Interviewer: Which part of the target does this binder cover?

Designer: The target is the GIY-YIG domain-containing protein from a Microgenomates group bacterium. The binder, a small helical protein, covers a patch where strands carrying tryptophan, tyrosine and isoleucine meet helices rich in arginine, lysine and glutamine. Greasy hollows therefore sit beside strong positive charge. Everything here, structures and outcomes alike, is computed: the verdicts come from predicted interface quality, not from measured affinity.

Interviewer: Here are the two sequences we start from.
Target: MNKQWFVYVAKCKDNSLYTGITTNPKRRERQHNNLNGAKSVRGKLPVKIIYTERYPSQQEAAKRESTIKSWKREYKLKLVQRKLVKR
Starting binder: MAEDLFFLVGLLLDQADELGEDGGESEAEALRRFTAVARGKNPERKIRRLYRILRSGRRRALRMRSEAERKRVARRALEEAARLSRRYLAEQ

Modelled complex:
Amino acid sequence: MNKQWFVYVAKCKDNSLYTGITTNPKRRERQHNNLNGAKSVRGKLPVKIIYTERYPSQQEAAKRESTIKSWKREYKLKLVQRKLVKR
Amino acid sequence: MAEDLFFLVGLLLDQADELGEDGGESEAEALRRFTAVARGKNPERKIRRLYRILRSGRRRALRMRSEAERKRVARRALEEAARLSRRYLAEQ
């Protein structure tokens, strides 16, 4: 139970958004981008993680991931913009 | 879900994070094999079924109370997906 988990949102080359969870967002971004030799994912790479949220457990991160996945693209982008607001 | 190897890979890597060093097959081997399935015949159906196995396993693991049980369930799902993907490649 001591691992830190993150929910992340990544922006793909085709401007689509991918939501996932991981214990290490920087490593996960590299792992996604290491697929760049595969033709089936060529239109999605490179991806950049543009948002993260920290959680104390995989279960809590997975619950949040599911919620974010259900949102329309506009709402996902508003989540990213709120990270820039200091209030 | 059968439309995108990208999503299957994401789920695989999430499961590997839970297992750590006890994962069995290396993630590089799994990625290579899933990519080969995606390039073969009827990839949409095959990728969808592999994704369902891993997602079902993750959902089941998340209901476990102990870390050891979560890892055991996750490993079983990864092994099931590995066996199925190897069978798909043998058919080609």

Interviewer: Call the best design so far the baseline. The first mutant carries three swaps in the binder's helix 1: F7M, D14P and E18R. How does it fare?

Designer: It is predicted to diminish binding, so the baseline stays. Phe7 lies against the target's Tyr18, and Met7 only grazes it. Asp14 loses its contact with Ile21, while Glu18 gives up a backbone hydrogen bond to Lys3. New contacts from the binder's Ala2 and Leu5 don't make up for this. Proline suits the middle of a helix poorly, which may contribute, but the three swaps can't be separated.

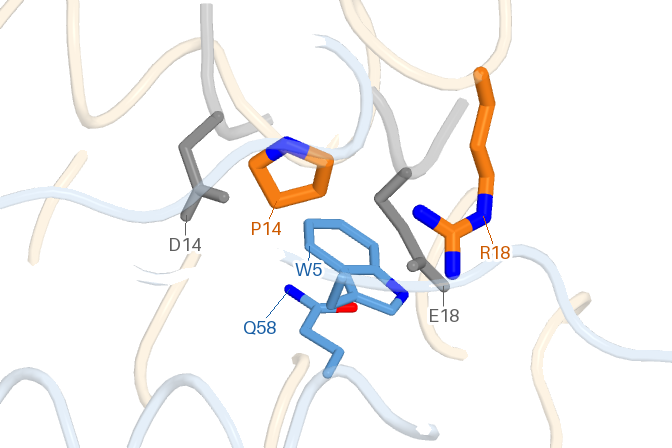
Close-up of D14P and E18R with the target's Trp5 and Gln58; old side chains are gray, new ones orange and target residues blue. Throughout, dashed lines are the polar contacts of just the one model drawn; the text follows the consensus of the predictions, so the two can differ.

Interviewer: Next, D17R and E18R in helix 1, with L62D in helix 3.

Designer: The modelled interface deteriorates badly, and the swaps are dropped. In the baseline, Asp17 forms salt bridges with the target's Arg27 and Arg28, and its side chain hydrogen-bonds to Thr22 and to the backbone of Thr23. Arginine there would set positive charge against positive charge, a likely reason for the drop. Leu62 also loses its greasy side chain, so the blame may be shared. The model settles on no reliable placement for this mutant.

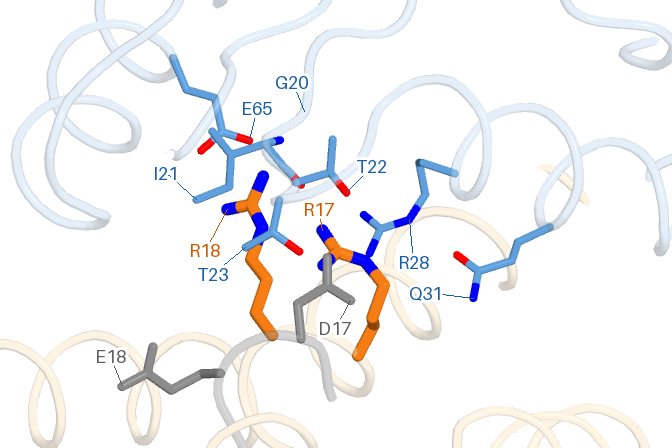
Close-up of D17R and E18R, laid onto the earlier design's pose, with the target's Thr22, Thr23 and Arg28 among the residues drawn.

Interviewer: Then L13A in helix 1, R39F in helix 2 and L62F in helix 3.

Designer: This mutant is predicted to be strongly deleterious, so the baseline is unchanged. Leu13 rests on the target's Arg28 and Gln31, and Leu62 on Gln58 and Gln59. Arg39 lies only lightly along the loop at Gly37 and Ala38. Alanine is much smaller than leucine, so lost contact at position 13 is a plausible factor, though no swap is isolated.

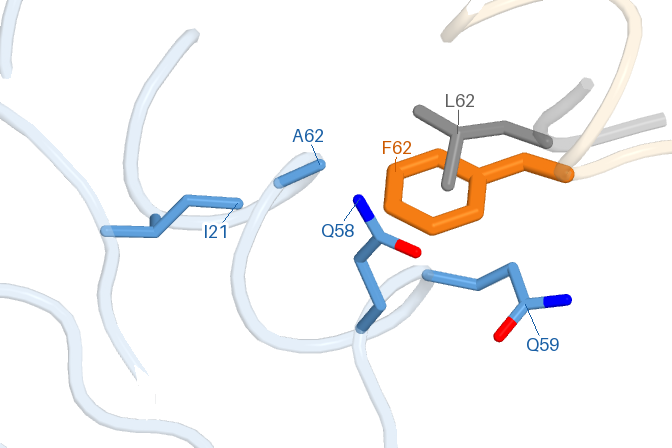
Close-up of L62F, laid onto the earlier design's pose, with the target's Ile21, Gln58, Gln59 and Ala62.

Interviewer: Now a single swap, R58S in helix 3.

Designer: Binding is predicted to diminish sharply, and Arg58 stays. It forms a salt bridge with the target's Glu65 and lies against Ile21. Serine is short and uncharged, so it can't replace that salt bridge. Since nothing else changes, the loss belongs to this swap.

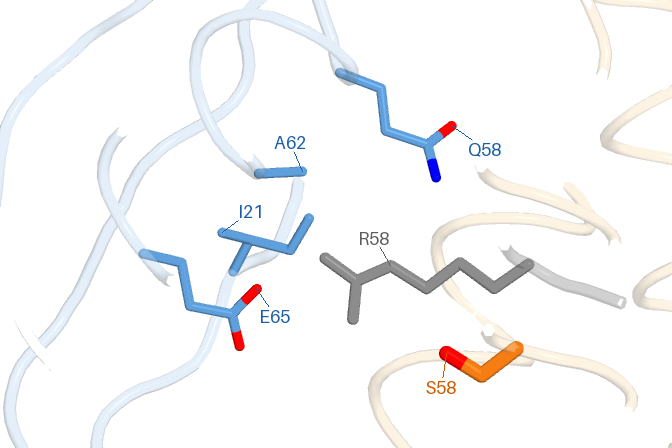
Close-up of R58S with the target's Ile21, Gln58, Ala62 and Glu65.

Interviewer: What about L5P and D14G, both in helix 1, together with L62F?

Designer: The prediction is heavily deleterious, and none of the three is kept. Leu5 has only a slight contact with the target's Ser40, and Asp14 touches Ile21, so direct contacts explain little of so large a drop. Proline and glycine both tend to weaken helices, and helix 1 carries most of the interface; that is a reasonable suspicion, not a proven cause.

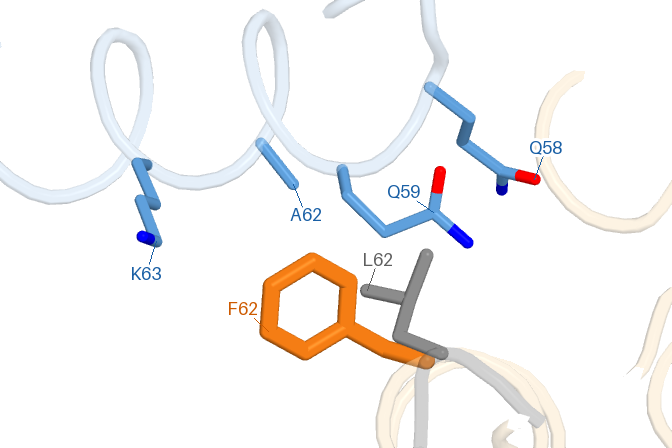
Close-up of L62F with the target's Gln58, Gln59, Ala62 and Lys63.

Interviewer: F6L and E18K in helix 1, plus M64E in the loop after helix 3?

Designer: The modelled interface deteriorates by a wide margin, so the baseline holds. Phe6 fills a hollow formed by the target's Cys12, Tyr18, His32, Lys44 and Val47. Leucine is greasy too, but lacks the flat aromatic ring. Lys18 also adds positive charge near the target's Lys3, and the mutant can't say which change matters more.

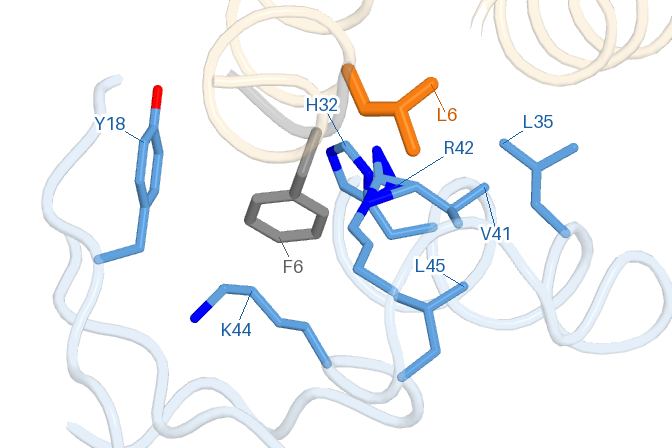
Close-up of F6L with the target's Tyr18, His32, Lys44 and Leu45 among the residues drawn.

Interviewer: The same two helix 1 positions again, now as F6A and E18R.

Designer: Again, predicted binding falls steeply and neither swap is carried forward. Alanine is far too small to fill the space Phe6 occupies, which probably hurts, although E18R changes alongside it. With no dependable pose, the new contacts can't be read.

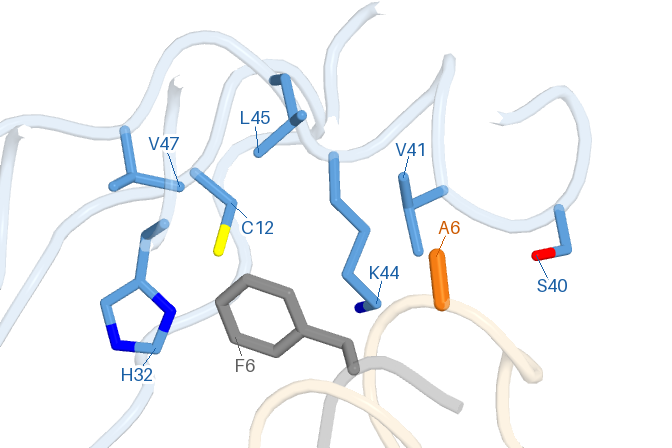
Close-up of F6A, laid onto the earlier design's pose, with the target's Cys12, His32, Lys44 and Val47 among the residues drawn.

Interviewer: L11A, alone, in helix 1?

Designer: It is predicted to be deleterious, though less drastically than the last few mutants, and Leu11 remains. Its only contact is a light one with the target's Tyr18. That doesn't really explain the result.

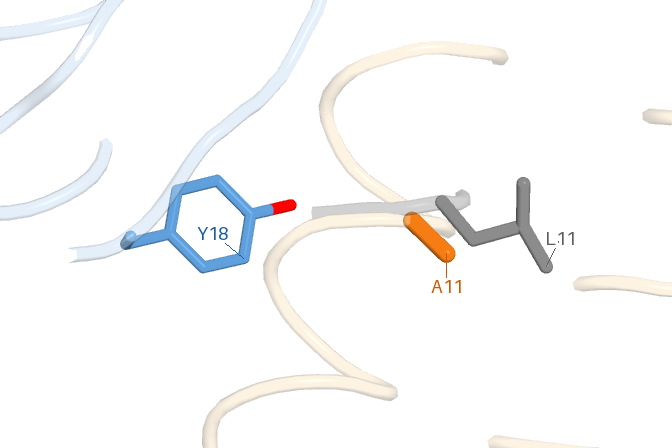
Close-up of L11A with the target's Tyr18.

Interviewer: Next come G10R in helix 1, R39G in helix 2 and L62K in helix 3.

Designer: This combination is predicted to weaken binding greatly, and the baseline stands. Gly10 sits close to the target's Tyr18, Arg28 and His32. An arginine there brings positive charge towards Arg28, a likely problem. Leu62 and Arg39 change as well, so the cost can't be assigned.

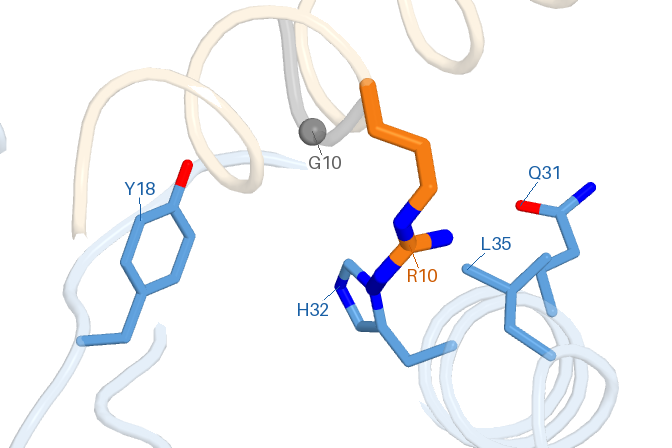
Close-up of G10R with the target's Tyr18, Gln31, His32 and Leu35.

Interviewer: L13M, on its own. Both side chains are greasy and similar in size.

Designer: Even so, the modelled interface deteriorates severely, and Leu13 is retained. Leu13 rests on the target's Arg28 and Gln31, and its backbone hydrogen-bonds to Arg28. The swap is isolated, so the position looks sensitive to side-chain shape, but the contacts don't show why so mild a change costs so much.

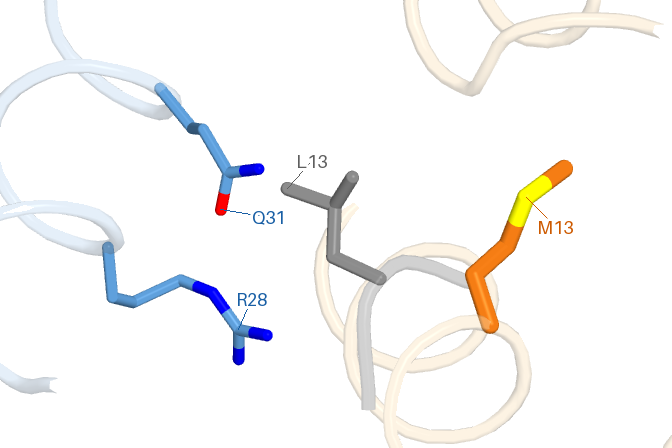
Close-up of L13M, laid onto the earlier design's pose, with the target's Arg28 and Gln31.

Interviewer: D14Q and E18V, a pair in helix 1?

Designer: This pair is predicted to be beneficial, and both swaps join the baseline. Gln14 keeps the contact with the target's Ile21 and adds one with Trp5. Val18 also lies against Trp5, replacing Glu18's contact with Gln58 and its backbone hydrogen bond to Lys3. A greasy side chain suits a tryptophan surface, which may help, but the pair isn't split. Arg58 loses its contact with Ile21 along the way.

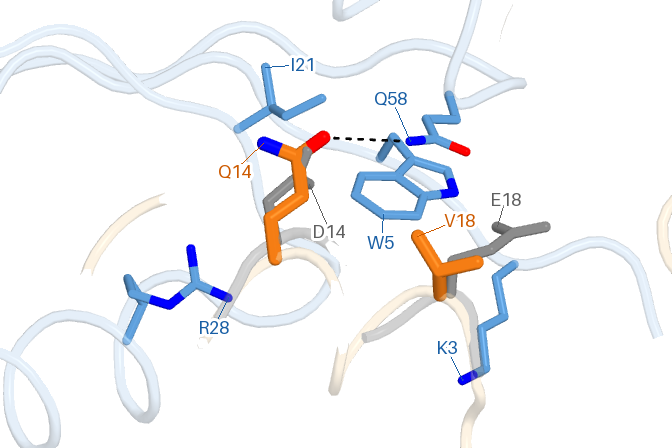
Close-up of D14Q and E18V with the target's Lys3, Trp5, Ile21 and Gln58 among the residues drawn.

Interviewer: On that new baseline, F7W in helix 1 with R39K in helix 2?

Designer: The mutant is predicted to be neutral, so the baseline keeps Phe7 and Arg39. Trp7 still lies against the target's Tyr18, and Lys39 keeps the side-chain hydrogen bond to the backbone of Gly37. One aromatic replaces another and one positive charge replaces another, which fits the lack of change.

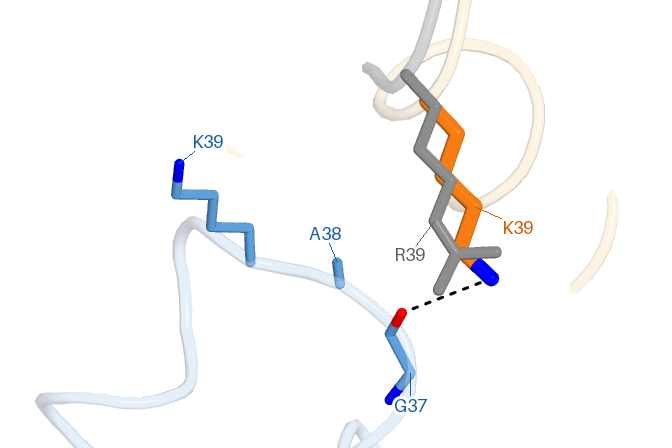
Close-up of R39K with the target's Gly37, Ala38 and Lys39.

Interviewer: R70M in helix 4, by itself?

Designer: No real change is predicted, and Arg70 stays. Met70 touches the target's Gln58 as well as Gln59, while Phe6 loses a contact with Val41. Small gains and losses seem to cancel.

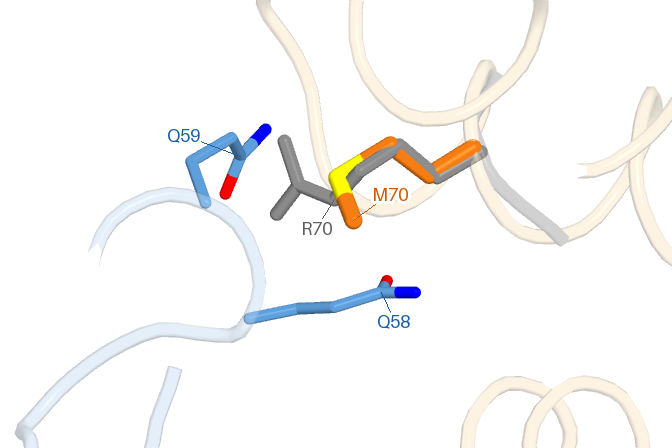
Close-up of R70M with the target's Gln58 and Gln59.

Interviewer: Back to helix 1 for G10D, a single swap.

Designer: It is predicted to boost binding, and Asp10 enters the baseline. Glycine has no side chain to offer; aspartate hydrogen-bonds to the target's Tyr8, Tyr18 and His32 and forms a salt bridge with Arg28. Negative charge meeting positive charge is the likely gain. There are costs: Asp10 also sits near the like-charged Glu65, and Asp17 loses its hydrogen bond to Thr22.

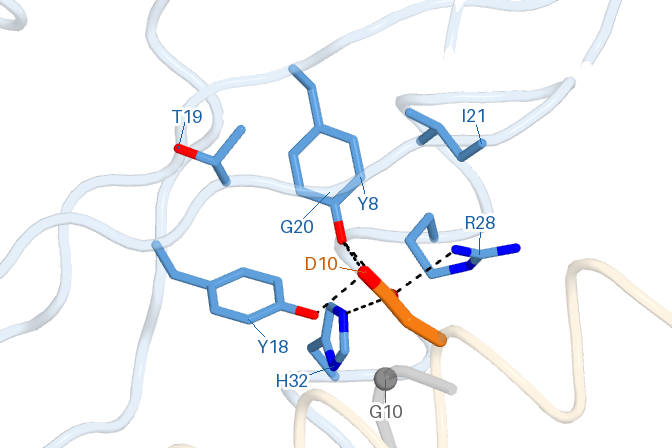
Close-up of G10D with the target's Tyr8, Tyr18, Arg28 and His32 among the residues drawn.

Interviewer: With that in place, V9A in helix 1 and T35V in helix 2?

Designer: The prediction turns strongly deleterious, and both swaps are set aside. Val9 lies against the target's His32 and Leu35, and Thr35 just brushes Leu35. Alanine offers less surface, but these modest contacts don't account for so large a loss, and the pair isn't separated.

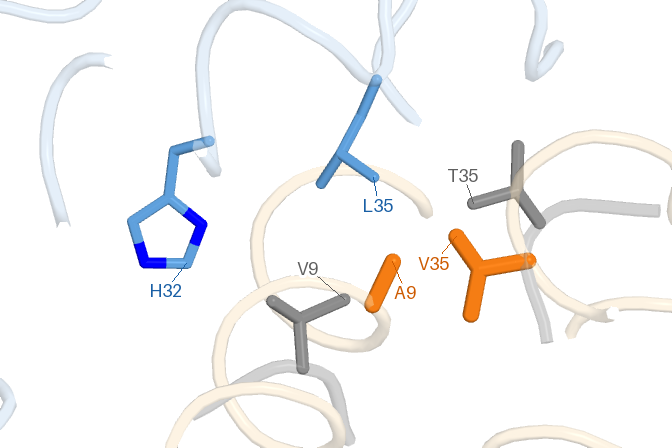
Close-up of V9A and T35V, laid onto the earlier design's pose, with the target's His32 and Leu35.

Interviewer: V9A appears again, this time with F7H in helix 1 and A61I in helix 3.

Designer: Here the modelled interface improves, and all three swaps are carried forward. His7 keeps the contact with the target's Tyr18 but drops the one with Lys69. Ala9 still reaches Leu35, though no longer His32, and Ile61 lightly meets Gln58 and Gln59. Asp10 now also lies against His32, and Asp17 regains its hydrogen bond to Thr22. Perhaps the smaller Ala9 leaves more room near His32, but no swap is isolated. V9A evidently depends on its company.

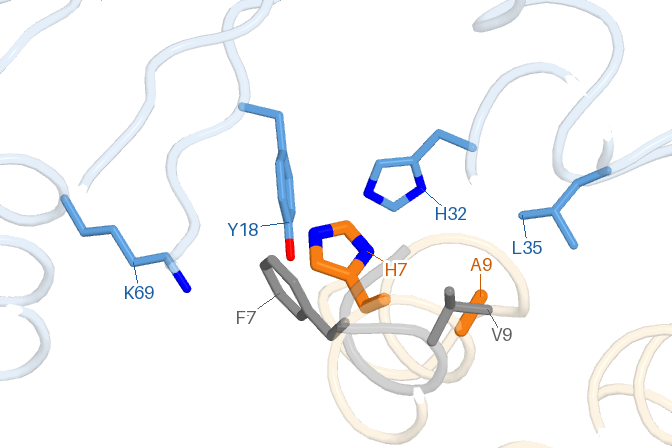
Close-up of F7H and V9A with the target's Tyr18, His32, Leu35 and Lys69.

Interviewer: And F6I in helix 1 with A28E in helix 2?

Designer: Predicted binding drops dramatically, and the baseline is left as it is. The binder shifts on the target, and Ile6 loses the contacts Phe6 makes with Tyr18, His32, Lys44, Leu45 and Val47. His7 and Asp10 pick up contacts with Arg28 and Arg27, but that doesn't compensate. Residue 28 has no lasting contact before or after, so losing the aromatic ring at position 6 is the likelier cause, though not a proven one.

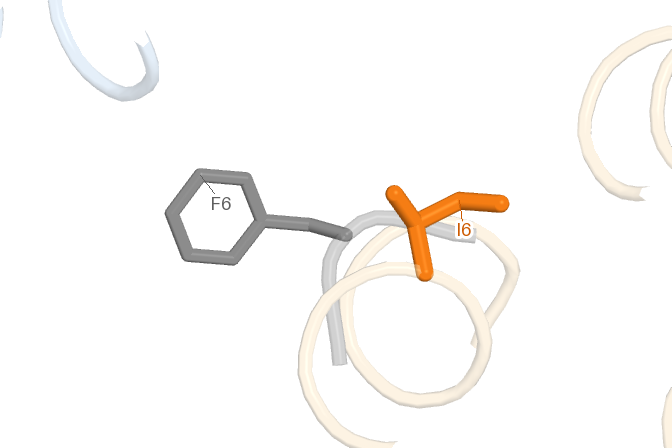
Close-up of F6I, with the old binder laid onto the new pose and no target residue close enough to be drawn.

Interviewer: So which design stands as the overall best?

Designer: The one carrying F7H, V9A, G10D, D14Q, E18V and A61I. It is predicted to bind far better than the start, with a confidently modelled interface, though whether it truly binds is unknown.
Final binder: MAEDLFHLADLLLQQADVLGEDGGESEAEALRRFTAVARGKNPERKIRRLYRILRSGRRRILRMRSEAERKRVARRALEEAARLSRRYLAEQ

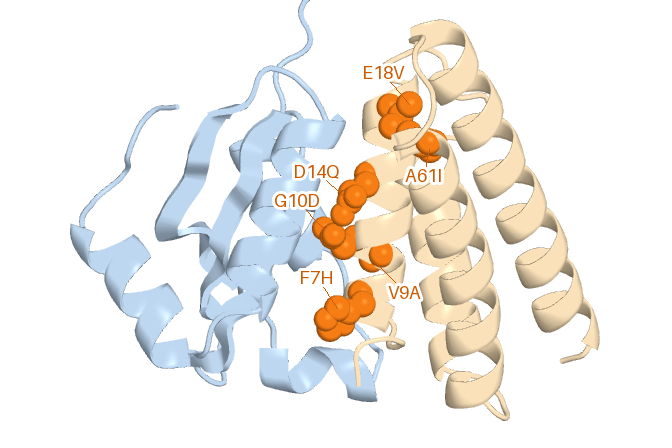
The whole final complex, with the target in pale blue, the binder in pale orange and the side chains that differ from the start as orange spheres.

Interviewer: What, then, does this target want from a binder?

Designer: The predictions favor a helix that pairs one buried aromatic with well-placed negative charge. At position 6, keep phenylalanine for the hollow around the target's Tyr18, His32, Lys44 and Val47; leucine, alanine and isoleucine all accompany large predicted losses, though never alone. At position 7, facing Tyr18, an aromatic side chain seems to serve: phenylalanine, tryptophan and histidine all appear in good company.

Aspartate at position 10 is the clearest gain, since it is tested alone and answers Arg28. Aspartate at 17 answers Arg27 and Arg28, and arginine there appears only in a poor mutant. Near Trp5, glutamine at 14 and valine at 18 do well as a pair, whereas every mutant with lysine or arginine at 18 does badly alongside other swaps.

Leucine at 13 and arginine at 58 are worth keeping, because single swaps at each are costly. Leucine at 62 is prudent too, though its replacements are never tested alone. Position 39 seems to accept lysine for arginine, and position 70 tolerates methionine.

What to avoid, on these predictions, is added positive charge facing the target's arginines and lysines, a shrunken side chain at position 6, and, more tentatively, proline or glycine within helix 1.